# Shaping a nanobody against a PucR helix-turn-helix domain

How does a binder grip a helical surface that mixes greasy side chains, including a bulky tryptophan, with several acidic ones? That is the problem posed by this PucR C-terminal helix-turn-helix domain-containing protein from Pseudomonadota. Every structure and outcome here is computed, and none is measured.

Target: MTQDARAAQHFVSETLGSLATASPILQKSLRVFLECGSNATEAAELLHSHRNTLLRRLEKAEELLPRPLRKCRLDVAAALEVLAWTQNEE

Starting nanobody: QVQLVESGGGLVQAGGSLRLSCTASGRRSRGAAHAWFRQAPGKEREFLATVYHEHMPFYYMDSVKGRFTISRDKGKNTVYLQMDSLKPEDTAVYYCTADYIQDKQNRYWGQGTQVTVSS

A model of the two together, with the target as the first chain:
């Protein structure tokens, strides 16, 4: 593992806290929500889920963050993108 | 469905600059994030940088931060990687990727473009 990969894992860990090791659906739900400019209706459409299901997942994902989402929205969005790109995907 | 084509690679002396382009064609969904990766000979492919919108969010690996800039055209299907202050260690095949949320296979890769940085 390179120094870049270690630094990226550290950034993701510090930013996402428990969300970094939570289920992929929670991570994807919050990532897509933030990518949609925090528009739950649009995010639910893209995820092919009911809006209420998405809202429950977002609430759970936010509870796993070490800081309130409002205070670190840009960092959380970046960390979720890095997580998505750097994890071994299917 | 979606094809990504990189261009702009080539041979450059250390300290020089190159601008890579990545153009998407074919049927495309809304909501794409883009990234650049590279793979040097004998090494694993490594993530370099990502962008979702033309101005948010950006992340750069430390080894390229300050030297590389990822961007995309507003409303366009092209993503760029501006590479400045190139070092021999940057020699690799560079790949662009796109991650489309609505697609069943939601990650697409280009074929790559060679960048060679001489001493």
């Amino acid at each position: 593992m390179t120094q870049d990969a270690r630094a990226a894992q550290h950034f993701v860990s510090e930013t996402l806290g428990s969300l970094a090791t939570a289920s992929p659906i929670l991570q994807k739900s919050l990532r897509v929500f933030l990518e949609c400019g925090s528009n739950a209706t649009e995010a639910a459409e893209l995820l092919h889920s009911h809006r209420n299901t998405l809202l429950r997942r977002l609430e759970k994902a936010e509870e796993l963050l070490p800081r309130p989402l409002r205070k670190c929205r840009l960092d959380v969005a970046a960390a979720l993108e890095v997580l998505a790109w750097t994890q071994n995907e299917e | 469905q979606v094809q990504l084509v990189e261009s702009g690679g080539g041979l450059v002396q250390a300290g020089g600059s190159l601008r890579l382009s990545c153009t998407a064609s074919g049927r495309r969904s809304r909501g794409a994030a883009h990234a650049w990766f590279r793979q040097a000979p004998g090494k694993e492919r490594e993530f370099l940088a990502t962008v979702y919108h033309e101005h948010m969010p950006f992340y750069y690996m430390d080894s390229v931060k300050g030297r590389f800039t990822i961007s995309r055209d507003k409303g366009k299907n092209t993503v760029y990687l501006q590479m400045d202050s190139l070092k021999p260690e940057d020699t690799a095949v560079y790949y662009c990727t796109a991650d489309y949320i609505q697609d069943k296979q939601n990650r697409y890769w280009g074929q790559g473009t060679q960048v060679t940085v001489s001493s």

Numbering is sequential along each chain, not by an antibody scheme. Each mutant is compared with the template, the best design so far. Changes are always in the binder, and target residues are identified as such.

## Pro57→Leu/Gln105→Gly

Q: Pro57 in CDR2 grazes target Ala77 and Ala78, while Gln105 in CDR3 has no steady contact. Is Pro57→Leu/Gln105→Gly likely to hurt the interaction?

A: Yes, it likely does. Leu57 packs against target Leu74 and Ala77, and Asp99 pairs with target Arg31 but also nears target Glu81. That repulsion, or a glycine-loosened loop, may outweigh the gains.

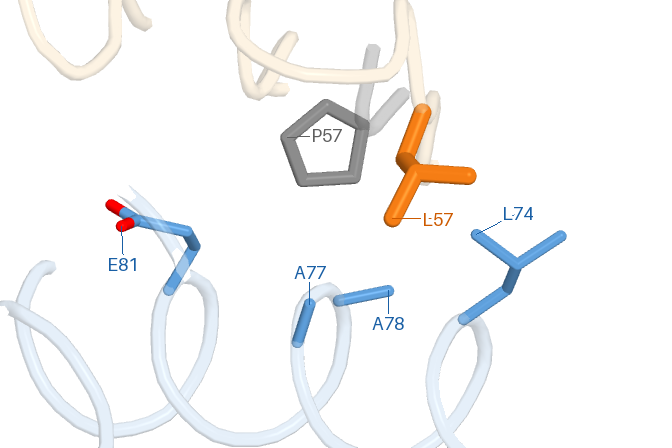
Pro57→Leu by target Leu74, Ala77, Ala78 and Glu81, with the old side chain gray, the new one orange and the target blue. In every panel, a dashed line is a polar contact in that particular model; only those that persist from model to model count as bonds in the text.

## Gln105→Gly/Asn106→Pro

Q: Neither CDR3 residue touches the target steadily. Does Gln105→Gly/Asn106→Pro do anything to binding?

A: Yes, predicted binding weakens sharply, and no reliable complex emerges. Lost contacts cannot explain this; an altered loop shape might.

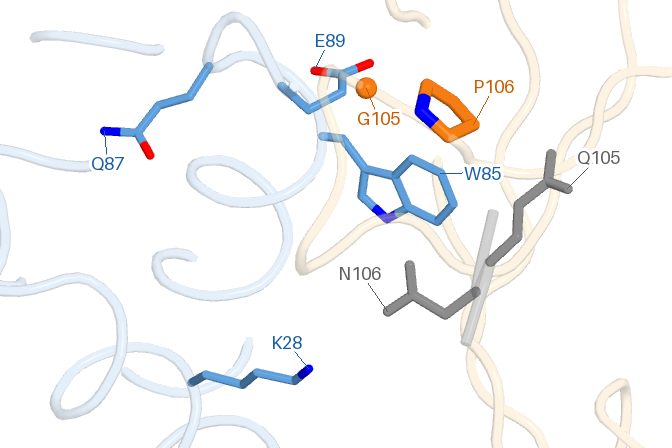
Gln105→Gly/Asn106→Pro overlaid on the template's pose, by target Lys28, Trp85 and Glu89.

## Thr50→Phe/Thr97→Met

Q: Thr50 (CDR2) and Thr97 (CDR3) both lie against target Trp85, and Thr50 hydrogen-bonds to it. Does Thr50→Phe/Thr97→Met cost us anything?

A: Yes, a great deal of predicted binding is lost, leaving no dependable pose. Phenylalanine lacks the hydroxyl, and both larger side chains probably crowd the tryptophan.

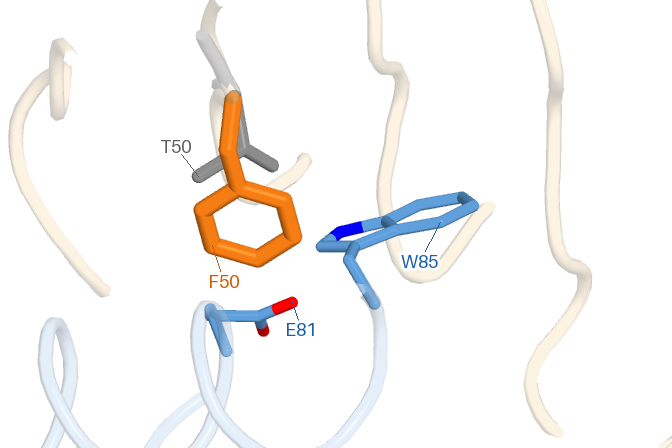
Thr50→Phe overlaid on the template's pose, by target Glu81 and Trp85.

## Tyr52→Glu/Tyr59→Pro

Q: In CDR2, Tyr52 rests on target Glu35 and hydrogen-bonds to its backbone, while Tyr59 covers target Ala8, Phe11 and Val82. Is Tyr52→Glu/Tyr59→Pro worth it?

A: Probably not; predicted binding falls steeply and the placement becomes uncertain. Glutamate would face an acidic surface, and proline would give up the aromatic packing.

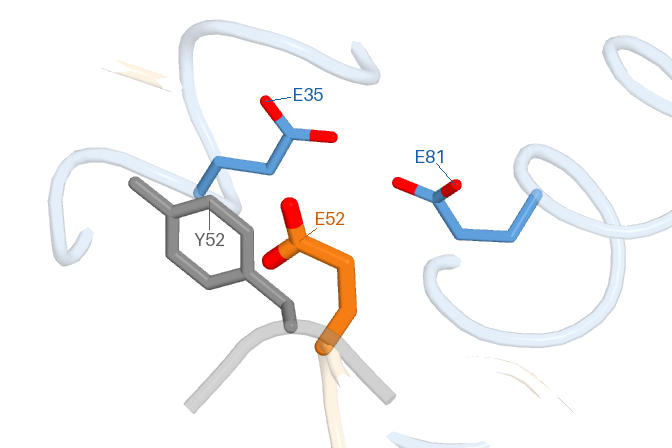
Tyr52→Glu by target Glu35 and Glu81.

## His34→Phe/Asp99→Arg

Q: His34 (CDR1) brushes target Trp85, and Asp99 (CDR3) packs against it. Briefly, what does His34→Phe/Asp99→Arg do to binding?

A: It improves predicted binding, and this mutant becomes the template. Arg99 keeps the packing and forms salt bridges with target Glu35 and Glu81, despite nearby target Arg31. Phe34 stays marginal. The charge reversal is the likelier cause, though it is not tested alone.

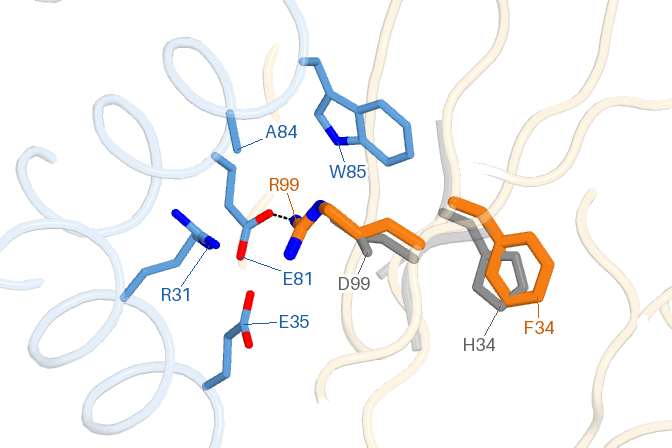
His34→Phe/Asp99→Arg by target Arg31, Glu35, Glu81 and Trp85.

## Tyr52→Arg/Tyr59→Leu

Q: Tyr52 leans on target Glu35, and Tyr59 on target Ala8, Phe11 and Val82. Could you tell me whether Tyr52→Arg/Tyr59→Leu should hurt?

A: Yes, it likely hurts. Arg52 makes salt bridges with target Glu35 and Glu81, but Leu59 loses steady contact, and Asp62 loses its backbone hydrogen bond to target Asp4. Extra charge pairs apparently cannot offset those losses.

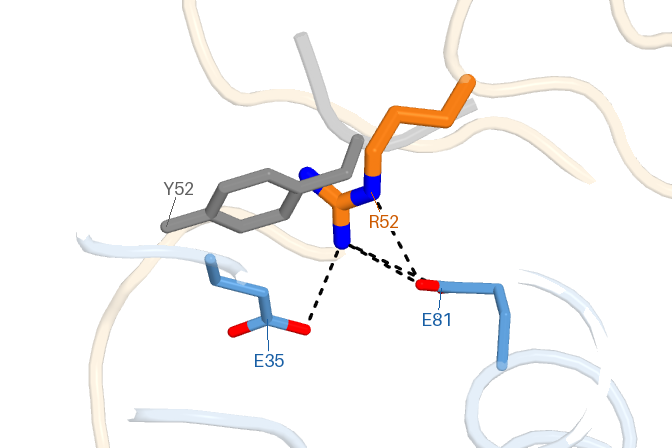
Tyr52→Arg by target Glu35 and Glu81.

## Ala33→Phe/Ala35→Phe

Q: In CDR1, Ala33 skims target Glu81 and Trp85, and Ala35 sits against that tryptophan. Does Ala33→Phe/Ala35→Phe affect binding at all?

A: Yes, it greatly weakens predicted binding, with no convincing pose. Two added rings probably fill the space the tryptophan needs.

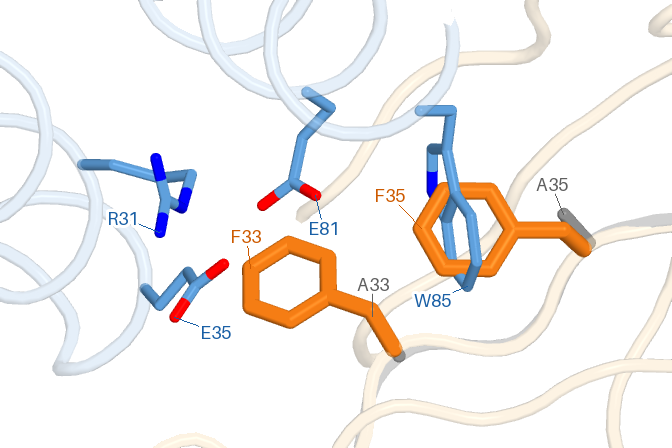
Ala33→Phe/Ala35→Phe overlaid on the template's pose, by target Glu35, Glu81 and Trp85.

## Tyr52→Arg/Arg99→Phe

Q: Tyr52 touches target Glu35, while Arg99 pairs with target Glu35 and Glu81 and packs against Trp85 there. Does Tyr52→Arg/Arg99→Phe carry a cost?

A: Yes, a large predicted one, and the binder finds no reliable placement. Phenylalanine cannot form salt bridges, and an arginine at 52 seems to be no substitute.

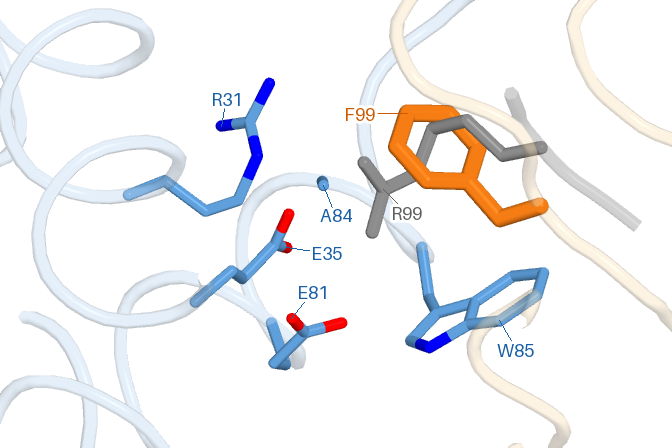
Arg99→Phe by target Glu35, Glu81 and Trp85.

## Arg30→Lys/Asn106→Ala

Q: Arg30 (CDR1) forms a salt bridge with target Glu42, and Asn106 grazes target Glu89. Is Arg30→Lys/Asn106→Ala worth making?

A: Not for binding; little difference is expected, so the template stays. Lys30 trades the salt bridge for packing on target Leu46, perhaps an even exchange, and Ala106 remains peripheral.

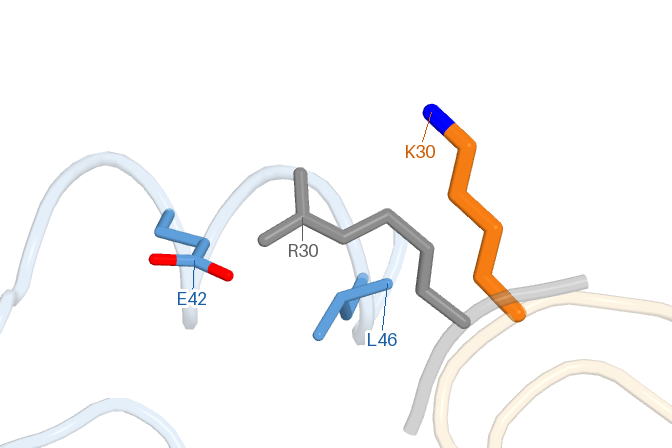
Arg30→Lys by target Glu42 and Leu46.

## Ala35→Pro/Arg107→Thr

Q: Both residues pack against target Trp85, and Arg107 (CDR3) hydrogen-bonds to the target backbone at Ala84, Trp85 and Gln87. In brief, Ala35→Pro/Arg107→Thr and binding?

A: It severely impairs predicted binding, and the pose is unresolved. Threonine is probably too short for those bonds, and proline may distort the strand beneath the tryptophan.

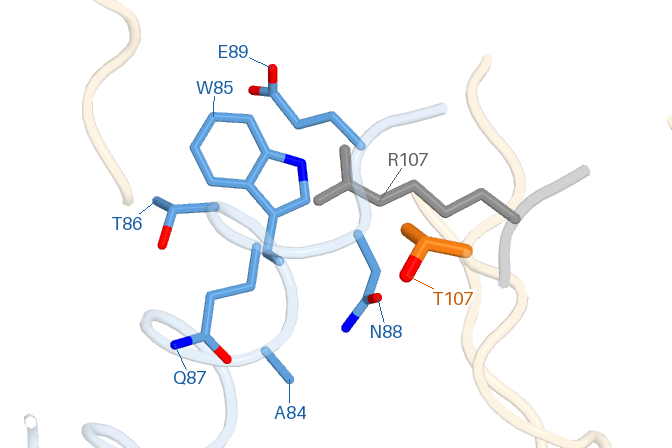
Arg107→Thr by target Ala84, Trp85, Gln87 and Glu89.

## Tyr52→Asn/Pro57→Leu

Q: Tyr52 contacts target Glu35, and Pro57 now packs against target Ala77 and Ala78. Is Tyr52→Asn/Pro57→Leu likely to harm the interaction?

A: No, it should help, and both changes enter the template. Asn52 has no steady contact, Leu57 covers the same alanines, and Ala33 settles against target Trp85. Leucine suits this nonpolar patch, but it also appears in the first mutant, so its benefit may depend on context.

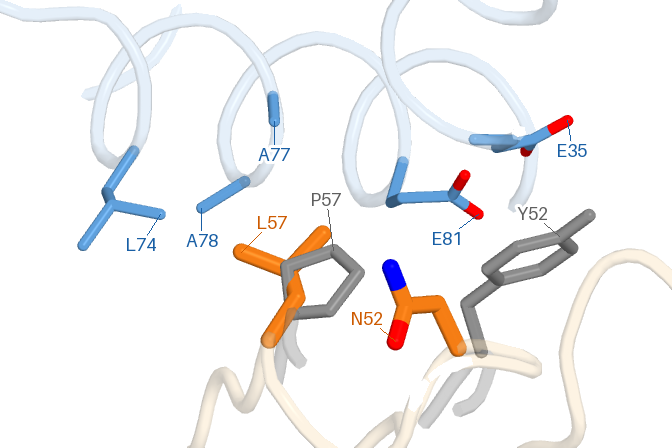
Tyr52→Asn/Pro57→Leu by target Glu35, Leu74, Ala77 and Ala78.

## Ala35→Met/Leu57→Ile

Q: Ala35 meets target Trp85, and Leu57 meets target Ala77 and Ala78. Does Ala35→Met/Leu57→Ile make any difference?

A: Yes, predicted binding is far weaker, with no trustworthy complex. Methionine may crowd the tryptophan, consistent with the other replacements of Ala35, though isoleucine's branching could contribute.

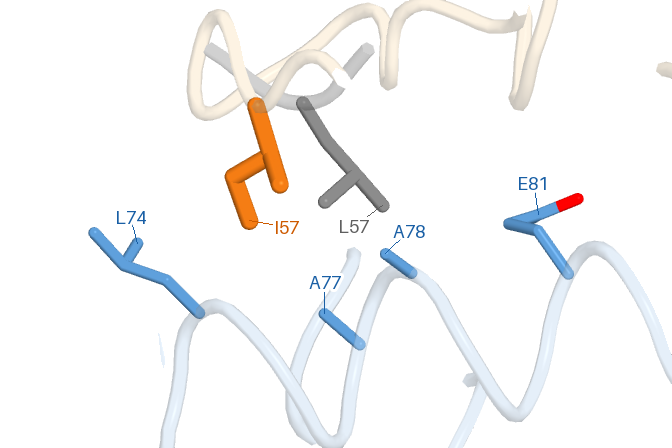
Leu57→Ile by target Leu74, Ala77 and Ala78.

## His55→Gly/Asp103→Ser

Q: Neither His55 (CDR2) nor Asp103 (CDR3) holds a steady contact. Does His55→Gly/Asp103→Ser cost us anything?

A: No, it gains predicted binding and becomes the template. Neither new residue engages the target, but Arg99 now packs against target Ala84 and Gln102 hydrogen-bonds to target His48. The effect looks indirect, perhaps through loop shape or reduced negative charge.

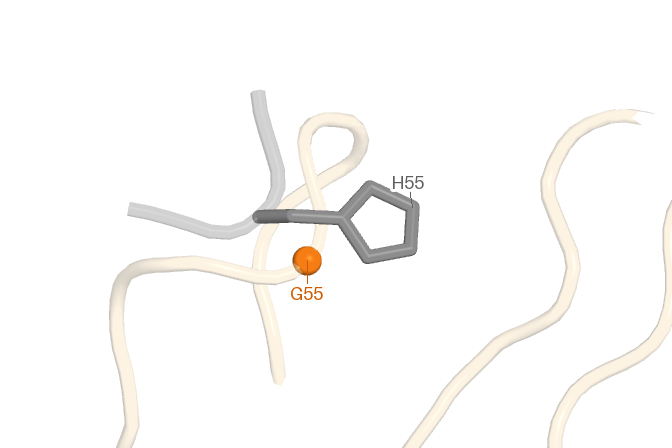
His55→Gly, with no target residue close enough to draw.

## Leu57→Tyr/Gln102→Trp

Q: Leu57 covers target Leu74, Ala77 and Ala78. Gln102 packs against target Leu46 and hydrogen-bonds to its backbone and to target His48. Is Leu57→Tyr/Gln102→Trp worthwhile?

A: Probably not; binding is predicted to fall. Tyr57 loses target Ala78, Trp102 makes no steady contact, and Arg30 parts from target Glu42. New packing elsewhere in CDR2 apparently fails to replace the polar links.

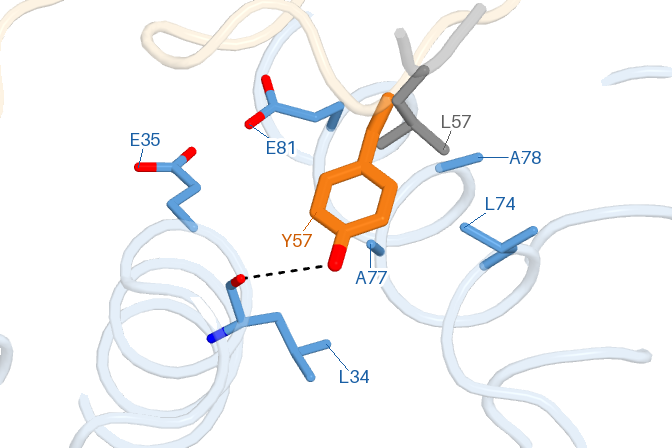
Leu57→Tyr by target Leu74, Ala77 and Ala78.

## Arg30→Ile/Ile101→Leu

Q: Arg30 engages target Glu42, Cys36 and the Glu35 backbone, while Ile101 (CDR3) packs against target Val32 and Leu46. Briefly, Arg30→Ile/Ile101→Leu and binding?

A: It impairs predicted binding. Both new residues pack only against target Leu46, and Gln102 loses its bond to target His48. Since the Lys30 mutant holds up without the salt bridge, losing the positive charge or the Val32 contact may matter more.

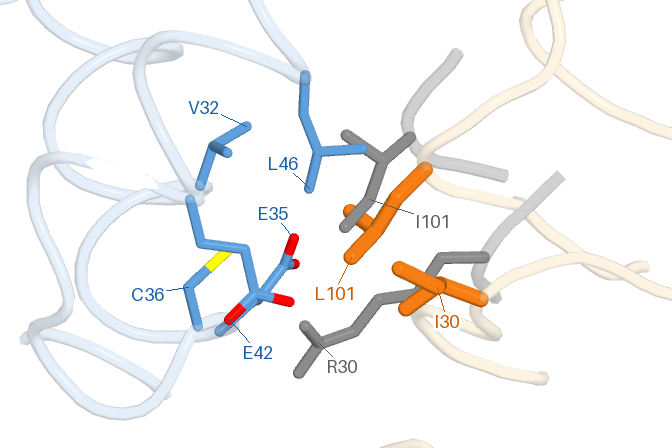
Arg30→Ile/Ile101→Leu by target Val32, Glu42 and Leu46.

## Arg30→Tyr/Arg99→Trp

Q: Arg30 pairs with target Glu42, and Arg99 with target Glu35 and Glu81. Would you expect Arg30→Tyr/Arg99→Trp to hurt?

A: Yes, it likely hurts badly, and no credible pose remains. Neutral rings cannot supply these salt bridges, and tryptophan may also crowd target Trp85.

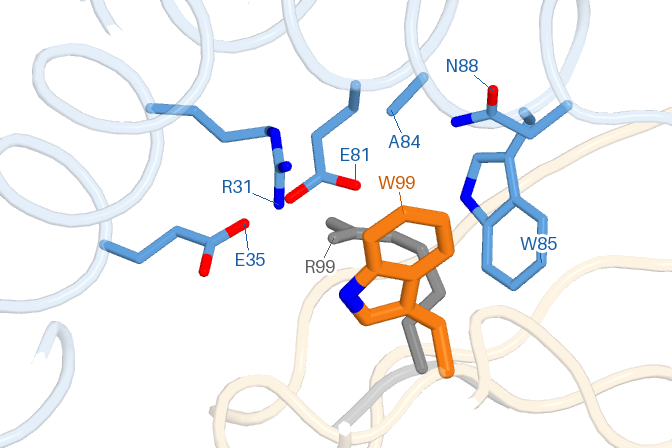
Arg99→Trp by target Glu35, Glu81 and Trp85.

## What this target wants

The best design carries His34→Phe/Tyr52→Asn/His55→Gly/Pro57→Leu/Asp99→Arg/Asp103→Ser. It is predicted to bind far better than the start, with a confidently modelled interface.

Final nanobody: QVQLVESGGGLVQAGGSLRLSCTASGRRSRGAAFAWFRQAPGKEREFLATVNHEGMLFYYMDSVKGRFTISRDKGKNTVYLQMDSLKPEDTAVYYCTARYIQSKQNRYWGQGTQVTVSS

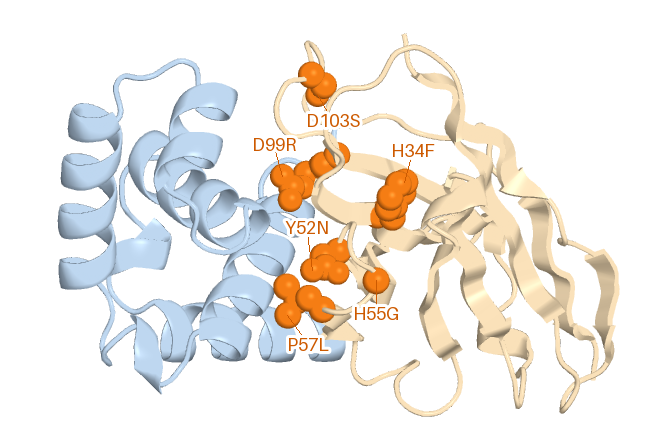
The final complex, with the target pale blue, the binder pale orange and changed side chains as orange spheres.

The changes come in pairs, so individual roles are inferred. Above all, the predictions favor a roomy cradle for target Trp85: small Ala33, Ala35, Thr50 and Thr97, flanked by Phe37, Phe47 and Arg107, which also hydrogen-bonds to the target backbone.

They favor arginine at 99 for target Glu35 and Glu81, and a positive side chain at 30. Nonpolar patches suit Leu57, aromatic Tyr59 and Ile101, while polar Gln102 links to target Leu46 and His48.

Avoid bulk in the cradle, aromatic replacements for Arg99, acids facing the target's glutamates, and glycine or proline around 105 and 106.